# Editing a helical minibinder against a bacterial acyloxyacyl hydrolase

The starting design was a 75-residue minibinder whose two helices lay against a bacterial acyloxyacyl hydrolase. All structures and outcomes were computed, and no predicted change in binding was checked by experiment.

Target sequence: MRANTRKAALIGILLAIMETLSTAPSAMAEEKKNWAVTVYGAVQTRSDLWGTFYNPDFDSSYHFLAVAISRRVWSLTRHIDWEVEGQAVKHFGDQNHWEFNALLLARWRTFPWDSYLDTSFAVGNGLSYATRTPLIEEIQHDKTHQFLDYMLVELAFSLPEQPRWSLVLRLHHRSGVYGLFNGVHGASNALGAGLKYHF

Starting design: NLQAKVLYYFLKFFILNLLYQYVYEKKKKAEEDGDDDVDELEEILEILEKEISETFVKLVVSLVEFIEEERRRRQ

Predicted structure:
């Protein structure tokens, strides 16, 4: 009974957020550059996904640099943009491989404090290809795969007087939890920071 | 609105995957500790797998519908 109540509450909260976002006004959006390049560095954690949010166990033996190119492709409202992004990731340290990611992002752009610090928040879903099975995933899990699901969370901050530049913070997540990768539970999590340039 | 439908399934897919990871990690810990609730957690994972699969299909379908609508508008 309690598990069913929590499921219903989570679904209800999601639906309420969706309904609220769908009714937001879309007027008065500033014209923005549609393309961006992001360069970011990250450190893998040994924490699971949830532990990475609240108590990350960083392992600096596993770190990477990434370059991402993205484009705003649609706007739902003045608050919500859709973006597509491709990434090339070079892993260093105890694992030495390339990773290529492609994803769709939904970005919320309007916060009450934007006149002081222009803020946006994005979540992404996509696919990840690693040129070999990542060692950190092999150490922590029974099975992993070169192709996995990709999820991204990004916070982006810009000074209003420098709108082309953003500081970004990213949670970078690969896992084999979904049906394209049945029976594969390999997963890895990284936290990173970098700069985004809009053009 | 097709974009709102896409956003709904996009967020649902994201949230369901987060929840799956949480329950999976709970099941792994229960197996290691010998807890009695492993079977219940496994049942929850089976439900989530079905929901994730259904939501993925709906996301793809709604995205295709939206893209086709955008093609018509560009004419």
């Amino acid at each position: 009974m309690r598990a069913n109540t929590r499921k219903a509450a989570l679904i209800g909260i999601l639906l309420a957020i969706m309904e609220t976002l769908s009714t937001a006004p879309s007027a008065m959006a500033e014209e923005k550059k549609n393309w961006a390049v992001t360069v970011y560095g990250a450190v893998q954690t040994r924490s699971d996904l949830w532990g990475t949010f609240y108590n990350p166990d960083f392992d600096s033996s596993y770190h990477f640099l990434a370059v991402a190119i993205s484009r705003r492709v649609w706007s739902l409202t003045r608050h919500i943009d859709w973006e597509v992004e491709g990434q090339a990731v070079k892993h260093f340290g105890d694992q030495n491989h390339w990773e290529f990611n492609a994803l769709l992002l939904a970005r919320w752009r309007t916060f009450p404090w934007d006149s002081y610090l222009d803020t946006s928040f994005a979540v992404g879903n996509g696919l990840s290809y690693a040129t070999r099975t990542p060692l950190i995933e092999e150490i922590q899990h029974d099975k992993t795969h070169q192709f996995l699901d990709y999820m991204l969370v990004e916070l982006a901050f810009s000074l209003p007087e420098q709108p082309r530049w953003s500081l970004v913070l990213r949670l970078h997540h690969r896992s084999g939890v979904y049906g394209l990768f049945n029976g594969v539970h390999g997963a890895s999590n990284a936290l990173g920071a970098g700069l985004k340039y809009h053009f | 609105n097709l974009q709102a439908k896409v956003l709904y399934y996009f967020l649902k897919f994201f949230i369901l995957n987060l929840l799956y990871q949480y329950v999976y990690e709970k099941k792994k810990k229960a197996e290691e500790d010998g807890d009695d609730d492993v079977d219940e957690l496994e049942e929850i994972l089976e439900i989530l797998e079905k929901e994730i699969s259904e939501t993925f299909v709906k996301l793809v379908v709604s995205l295709v519908e939206f893209i086709e609508e955008e093609r018509r508008r560009r004419q």

The binder's first helix made most of the contacts. Its Gln3, Leu7, Phe10 and Phe14 lay across the target's strands, from Leu76 and Trp82 to Asn125 and Met151, while its Leu18 and Tyr22 met Trp50 in a target helix. The second helix touched the target's Tyr178 and Trp74.

## 1. L18Y+F56N

L18Y+F56N made the design far less likely to bind, by the model. The binder's Leu18 had packed against the target's Leu49, Trp50 and Met151, and Phe56 against the target's Tyr178. The variant had no reliable pose, so neither the bulkier tyrosine nor the smaller, polar asparagine could be singled out.

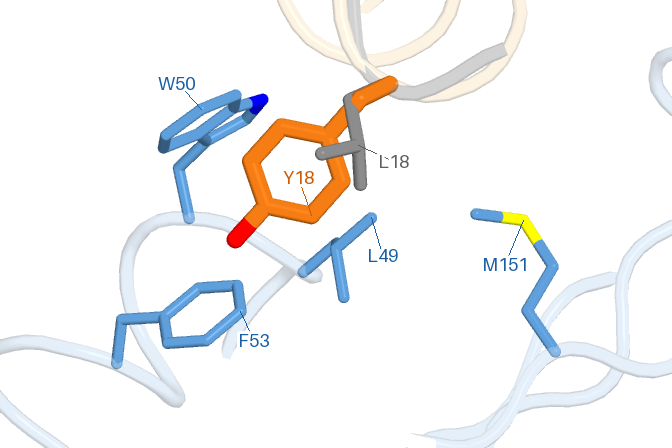
L18Y is overlaid on the earlier pose near the target's Leu49, Trp50 and Met151, with the old side chain gray, the new one orange and target residues blue. These views use one predicted model apiece and draw its polar contacts as dashes; the text counts only contacts that most of the models share.

## 2. L7F+S53K

With L7F+S53K the modelled interface improved, and the variant became the working design. Phe7 kept leucine's contacts with the target's Leu76 and Trp82 and added Ile80 and Ala106, plausibly because a broad ring covered more of this nonpolar patch. On the second helix, Ser53 had only grazed the target's Tyr178, whereas Lys53 rested on Gly179 in the same loop. Either edit could have contributed.

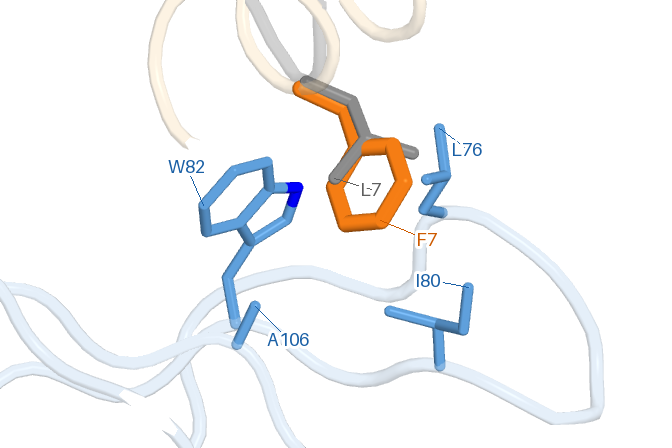
L7F is shown among the target's Leu76, Ile80, Trp82 and Ala106, with the old binder overlaid on the new pose.

## 3. F7V+F14V

F7V+F14V was expected to hurt severely and was discarded. Phe7 had covered the patch around the target's Trp82, and Phe14 had lain on the target's Val123, Gly124, Asn125 and Met151. No dependable pose remained. Shrinking both rings to valine, which also favors helices less, may have removed too much packing at once.

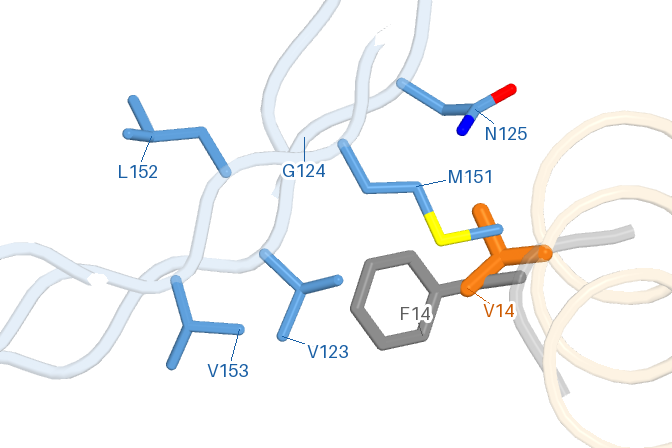
F14V is shown beside the target's Val123, Gly124, Asn125 and Met151.

## 4. E70Y+R74A

The modelled interface deteriorated sharply with E70Y+R74A, leaving the working design unchanged. Tyr70 packed on the target's Trp74, which glutamate had only brushed. However, Ala74 gave up arginine's hydrogen bond to the target's Thr23 backbone and its packing on Pro25. The binder's Phe10 also lost a backbone hydrogen bond to the target's Asn125. The added aromatic contact apparently did not compensate.

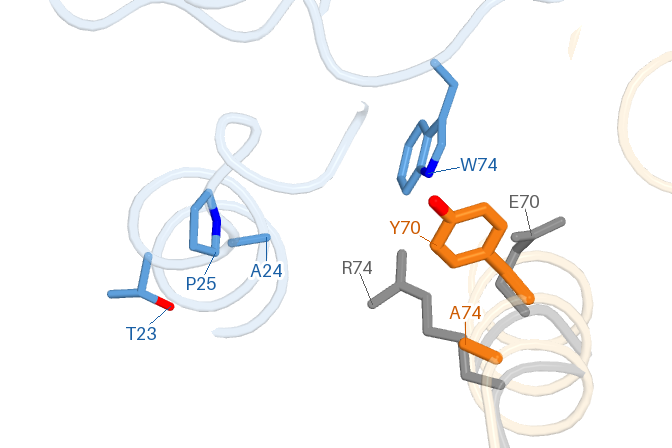
E70Y+R74A is shown with the target's Thr23, Pro25 and Trp74.

## 5. N17R+F56K

The N17R+F56K variant was predicted to bind more tightly and was carried forward. Asn17 had packed on the target's Met151 and Val177. The longer Arg17 kept Met151 and hydrogen-bonded to the target's Asn125 and Tyr150 backbone. Lys56 exchanged phenylalanine's packing on the target's Ile13 and Leu180 for a salt bridge with Asp149. Long, positive side chains seemed to suit this polar, acidic spot, although their effects were not separated.

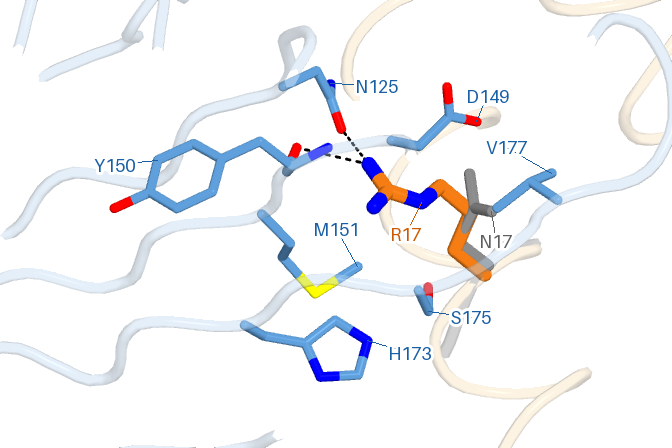
N17R is shown with the target's Asn125, Asp149, Tyr150 and Met151.

## 6. L18H+I67T

By the model, L18H+I67T left the design much less likely to bind, and it was dropped. His18 touched only the target's Leu49, losing leucine's packing on Trp50 and Met151 and its backbone hydrogen bond to Trp50. Thr67 left the target's Trp74 and merely grazed Glu19 and Thr20. Both edits put polar groups where nonpolar side chains had met tryptophan, a likely source of the decline.

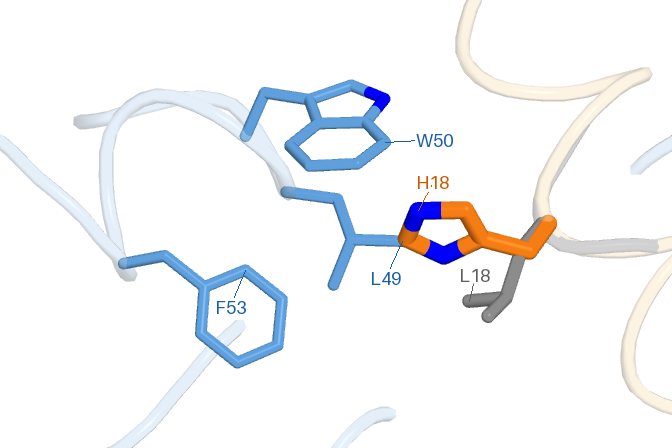
L18H is shown near the target's Leu49 and Trp50, with the old binder overlaid on the new pose.

## 7. F10W+L18A

F10W+L18A was predicted to weaken binding and was not kept. Phe10 had nestled among the target's Trp82, Leu104 to Ala106 and Val123 to Asn125. Despite its size, Trp10 lost Ala106, Val123 and the backbone hydrogen bond to Asn125, suggesting a poorer fit. Ala18 still met the target's Trp50 but no longer reached Met151.

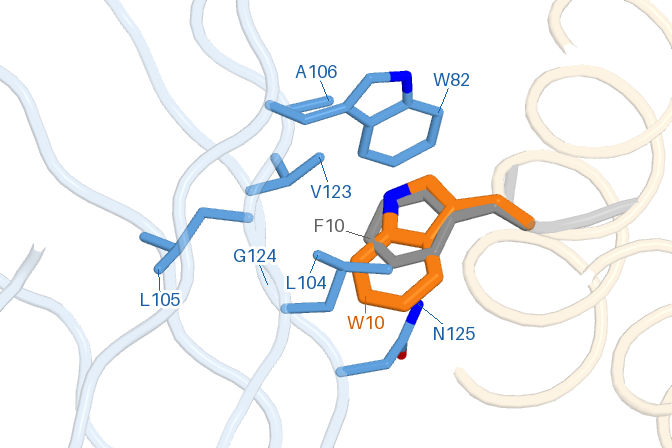
F10W is shown among the target's Trp82, Leu104, Ala106 and Asn125, with the old binder overlaid on the new pose.

## 8. F14T+I52A

F14T+I52A was expected to help, and it gave the next working design. Thr14 traded phenylalanine's broad packing for a hydrogen bond to the target's Asn125. Ile52 had scarcely touched the target's Val177 and Tyr178, and Ala52 made no lasting contact. The binder's Phe7 also lost the target's Ala106, and Phe10 its backbone bond to Asn125. The contacts did not readily explain the gain.

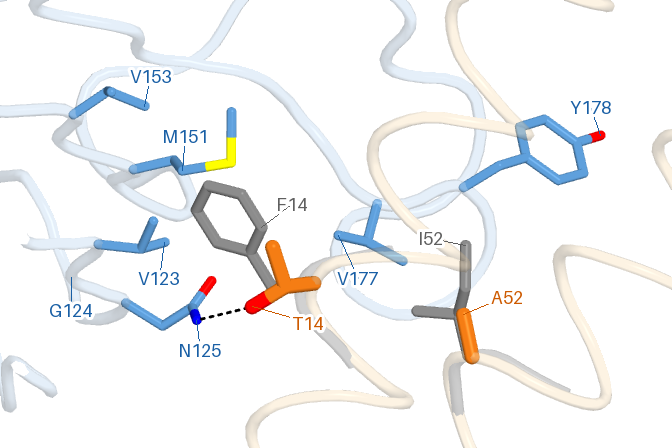
F14T+I52A is shown with the target's Asn125, Met151, Val177 and Tyr178.

## 9. R17P+E70K

R17P+E70K caused a steep deterioration of the modelled interface and was rejected. Arg17 had hydrogen-bonded to the target's Asn125, Ser175 and Tyr150 backbone, whereas Pro17 only packed on Tyr178. Lys70, like glutamate, hardly touched the target's Trp74. Proline was the likelier cause, since it removed these bonds and tends to disrupt helices. Further along the helix, the binder's Glu25 lost its bonds to the target's Leu49 and Trp50 backbone.

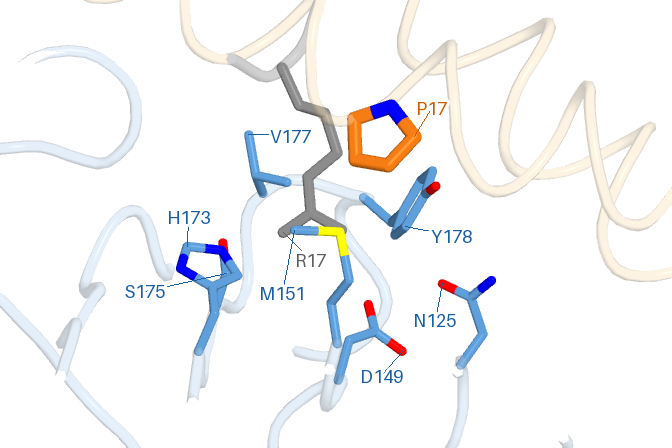
R17P is shown with the target's Asn125, Asp149, Ser175 and Tyr178.

## 10. T14F+R73K

T14F+R73K left predicted binding essentially unchanged, so the working design stood. Phe14 replaced threonine's hydrogen bond with packing on the target's Val123 to Asn125, Met151 and Val153, and the binder's Phe10 regained its backbone bond. Neither arginine nor lysine at binder position 73 held a steady contact. The two arrangements at position 14 appeared roughly equivalent.

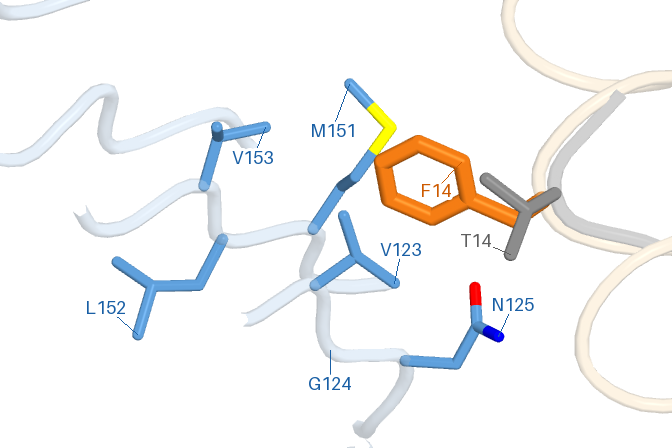
T14F is shown beside the target's Val123, Asn125, Met151 and Val153.

## 11. R17L+Q21M

The R17L+Q21M variant was predicted to bind far more weakly and was set aside. Leu17 packed on the target's Met151 and Tyr178, with a backbone hydrogen bond to the latter, but arginine's bonds were gone. Met21 kept glutamine's contact with the target's Leu49 and swapped His173 for Val177. Nonpolar packing seemed a poor substitute for polar side chains here.

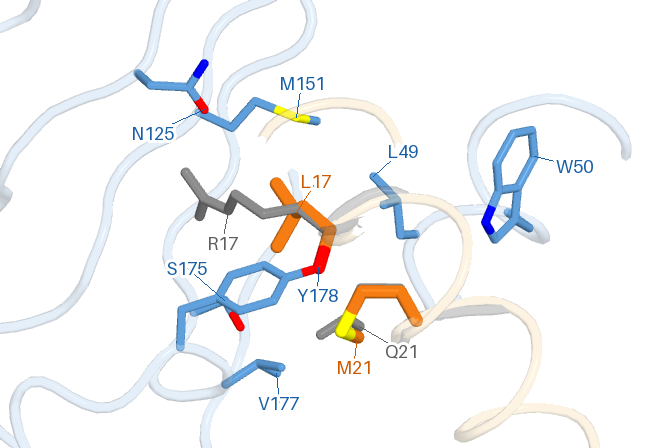
R17L+Q21M is shown near the target's Leu49, Asn125, Met151 and Tyr178, with the old binder overlaid on the new pose.

## 12. L2K+T14F

By the model, L2K+T14F made binding about as likely as before, and it was not adopted. Binder position 2 had no steady contact in either form. Phe14 again exchanged the hydrogen bond for packing around the target's Asn125 and Met151. This second tie suggested that the gain in trial 8 owed little to threonine itself, although I52A was never tested alone.

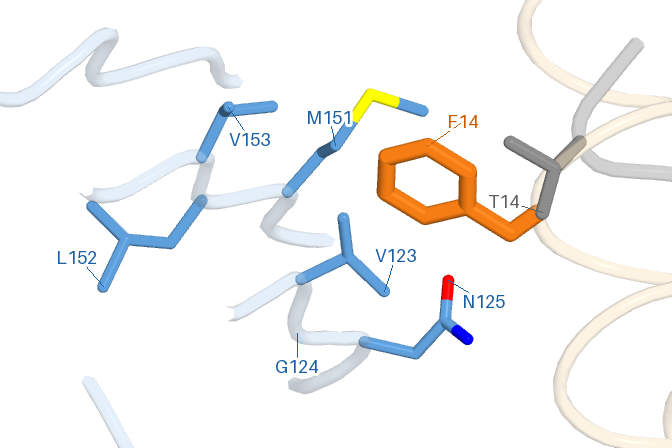
T14F is shown with the target's Val123, Gly124, Asn125 and Met151.

## 13. Q3Y+R17N

Q3Y+R17N was expected to hurt badly and was not retained. Tyr3 kept glutamine's packing on the target's Leu76 and Trp82 and its hydrogen bond to Trp82, but lost the bonds to the Ser75 and Leu76 backbone. Asn17 bonded to the target's Tyr178 instead of arginine's partners, probably being too short to span them. Two sets of polar contacts were thus lost together.

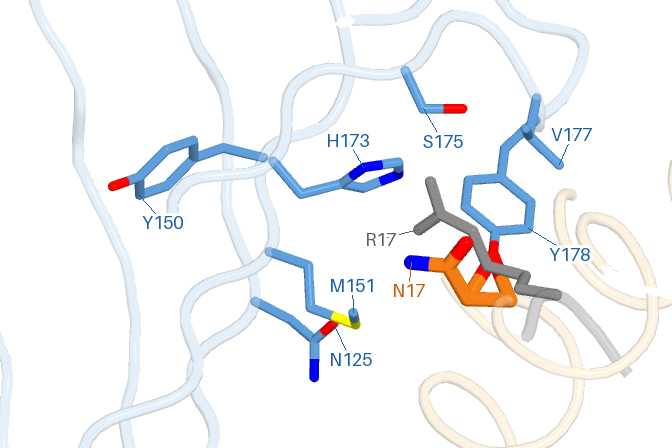
R17N is shown with the target's Asn125, Tyr150, Ser175 and Tyr178.

## 14. Q3E+F7L

With Q3E+F7L the modelled interface deteriorated, and the working design was kept. Glu3, lacking glutamine's amide hydrogen-bond donor, still bonded to the target's Leu76 backbone and Trp82 but lost Ser75. Leu7 touched only the target's Trp82, giving up Leu76 and Ile80. The salt bridge from the binder's Lys28 to the target's Asp48 also disappeared. The result was consistent with trial 2 in favoring a ring at position 7.

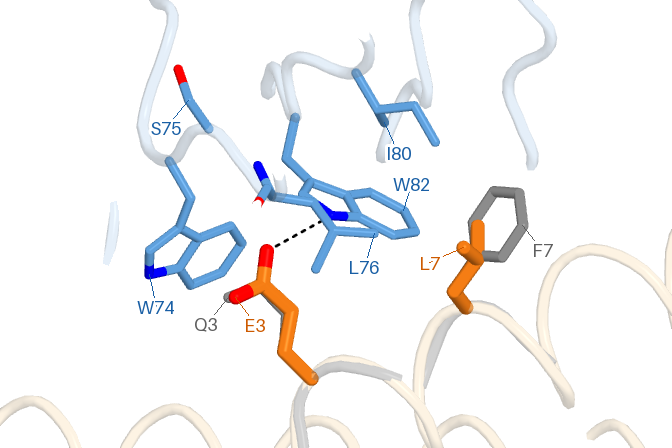
Q3E+F7L is shown with the target's Ser75, Leu76, Ile80 and Trp82, with the old binder overlaid on the new pose.

## 15. F10I+E70W

F10I+E70W made binding much less likely, by the model, and was abandoned. No credible pose emerged. Glu70 had been marginal at the target's Trp74, whereas Phe10 had bridged several strands. Branched isoleucine may have fitted the flat ring's site poorly, though the bulky Trp70 could also have interfered.

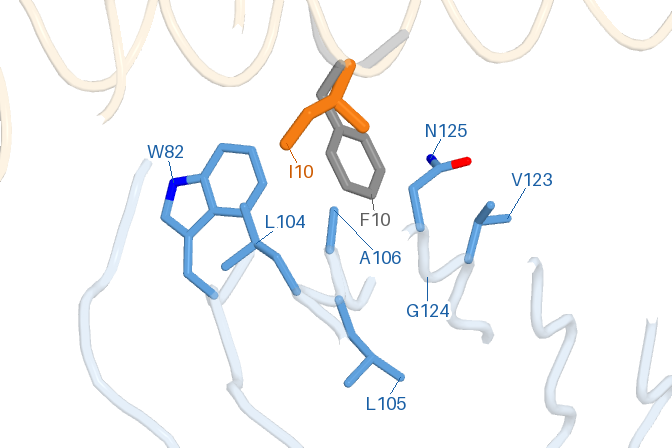
F10I is overlaid on the earlier pose among the target's Trp82, Leu104, Ala106 and Asn125.

## What the predictions favored

The best design came from trial 8 and carried L7F+F14T+N17R+I52A+S53K+F56K. It had a confidently modelled interface and was predicted to bind far more tightly than the start.

Final design: NLQAKVFYYFLKFTILRLLYQYVYEKKKKAEEDGDDDVDELEEILEILEKEAKETKVKLVVSLVEFIEEERRRRQ

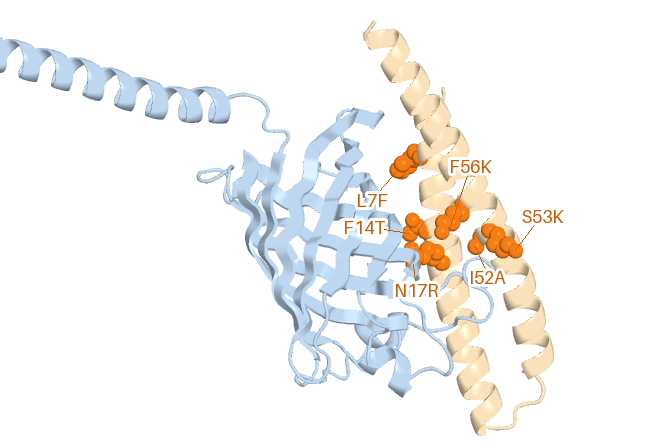
The final complex is shown with the target pale blue, the binder pale orange and the side chains that differ from the start as orange spheres.

Because edits came in pairs, preferences at single positions remained inferences. The predictions favored phenylalanine at binder positions 7 and 10 over the nonpolar strands around the target's Trp82, with Gln3 bonding to the adjacent backbone. They also favored Leu18 against the target's Trp50 and Met151, and Ile67 against its Trp74. The polar region around the target's Asn125, Asp149 and Ser175 suited long, positive side chains, here Arg17 and Lys56. Binder position 14 accepted either threonine or phenylalanine.

The predictions argued against shrinking the rings at positions 7 and 14 together, replacing Phe10 or Leu18, and putting proline, leucine or asparagine in place of Arg17.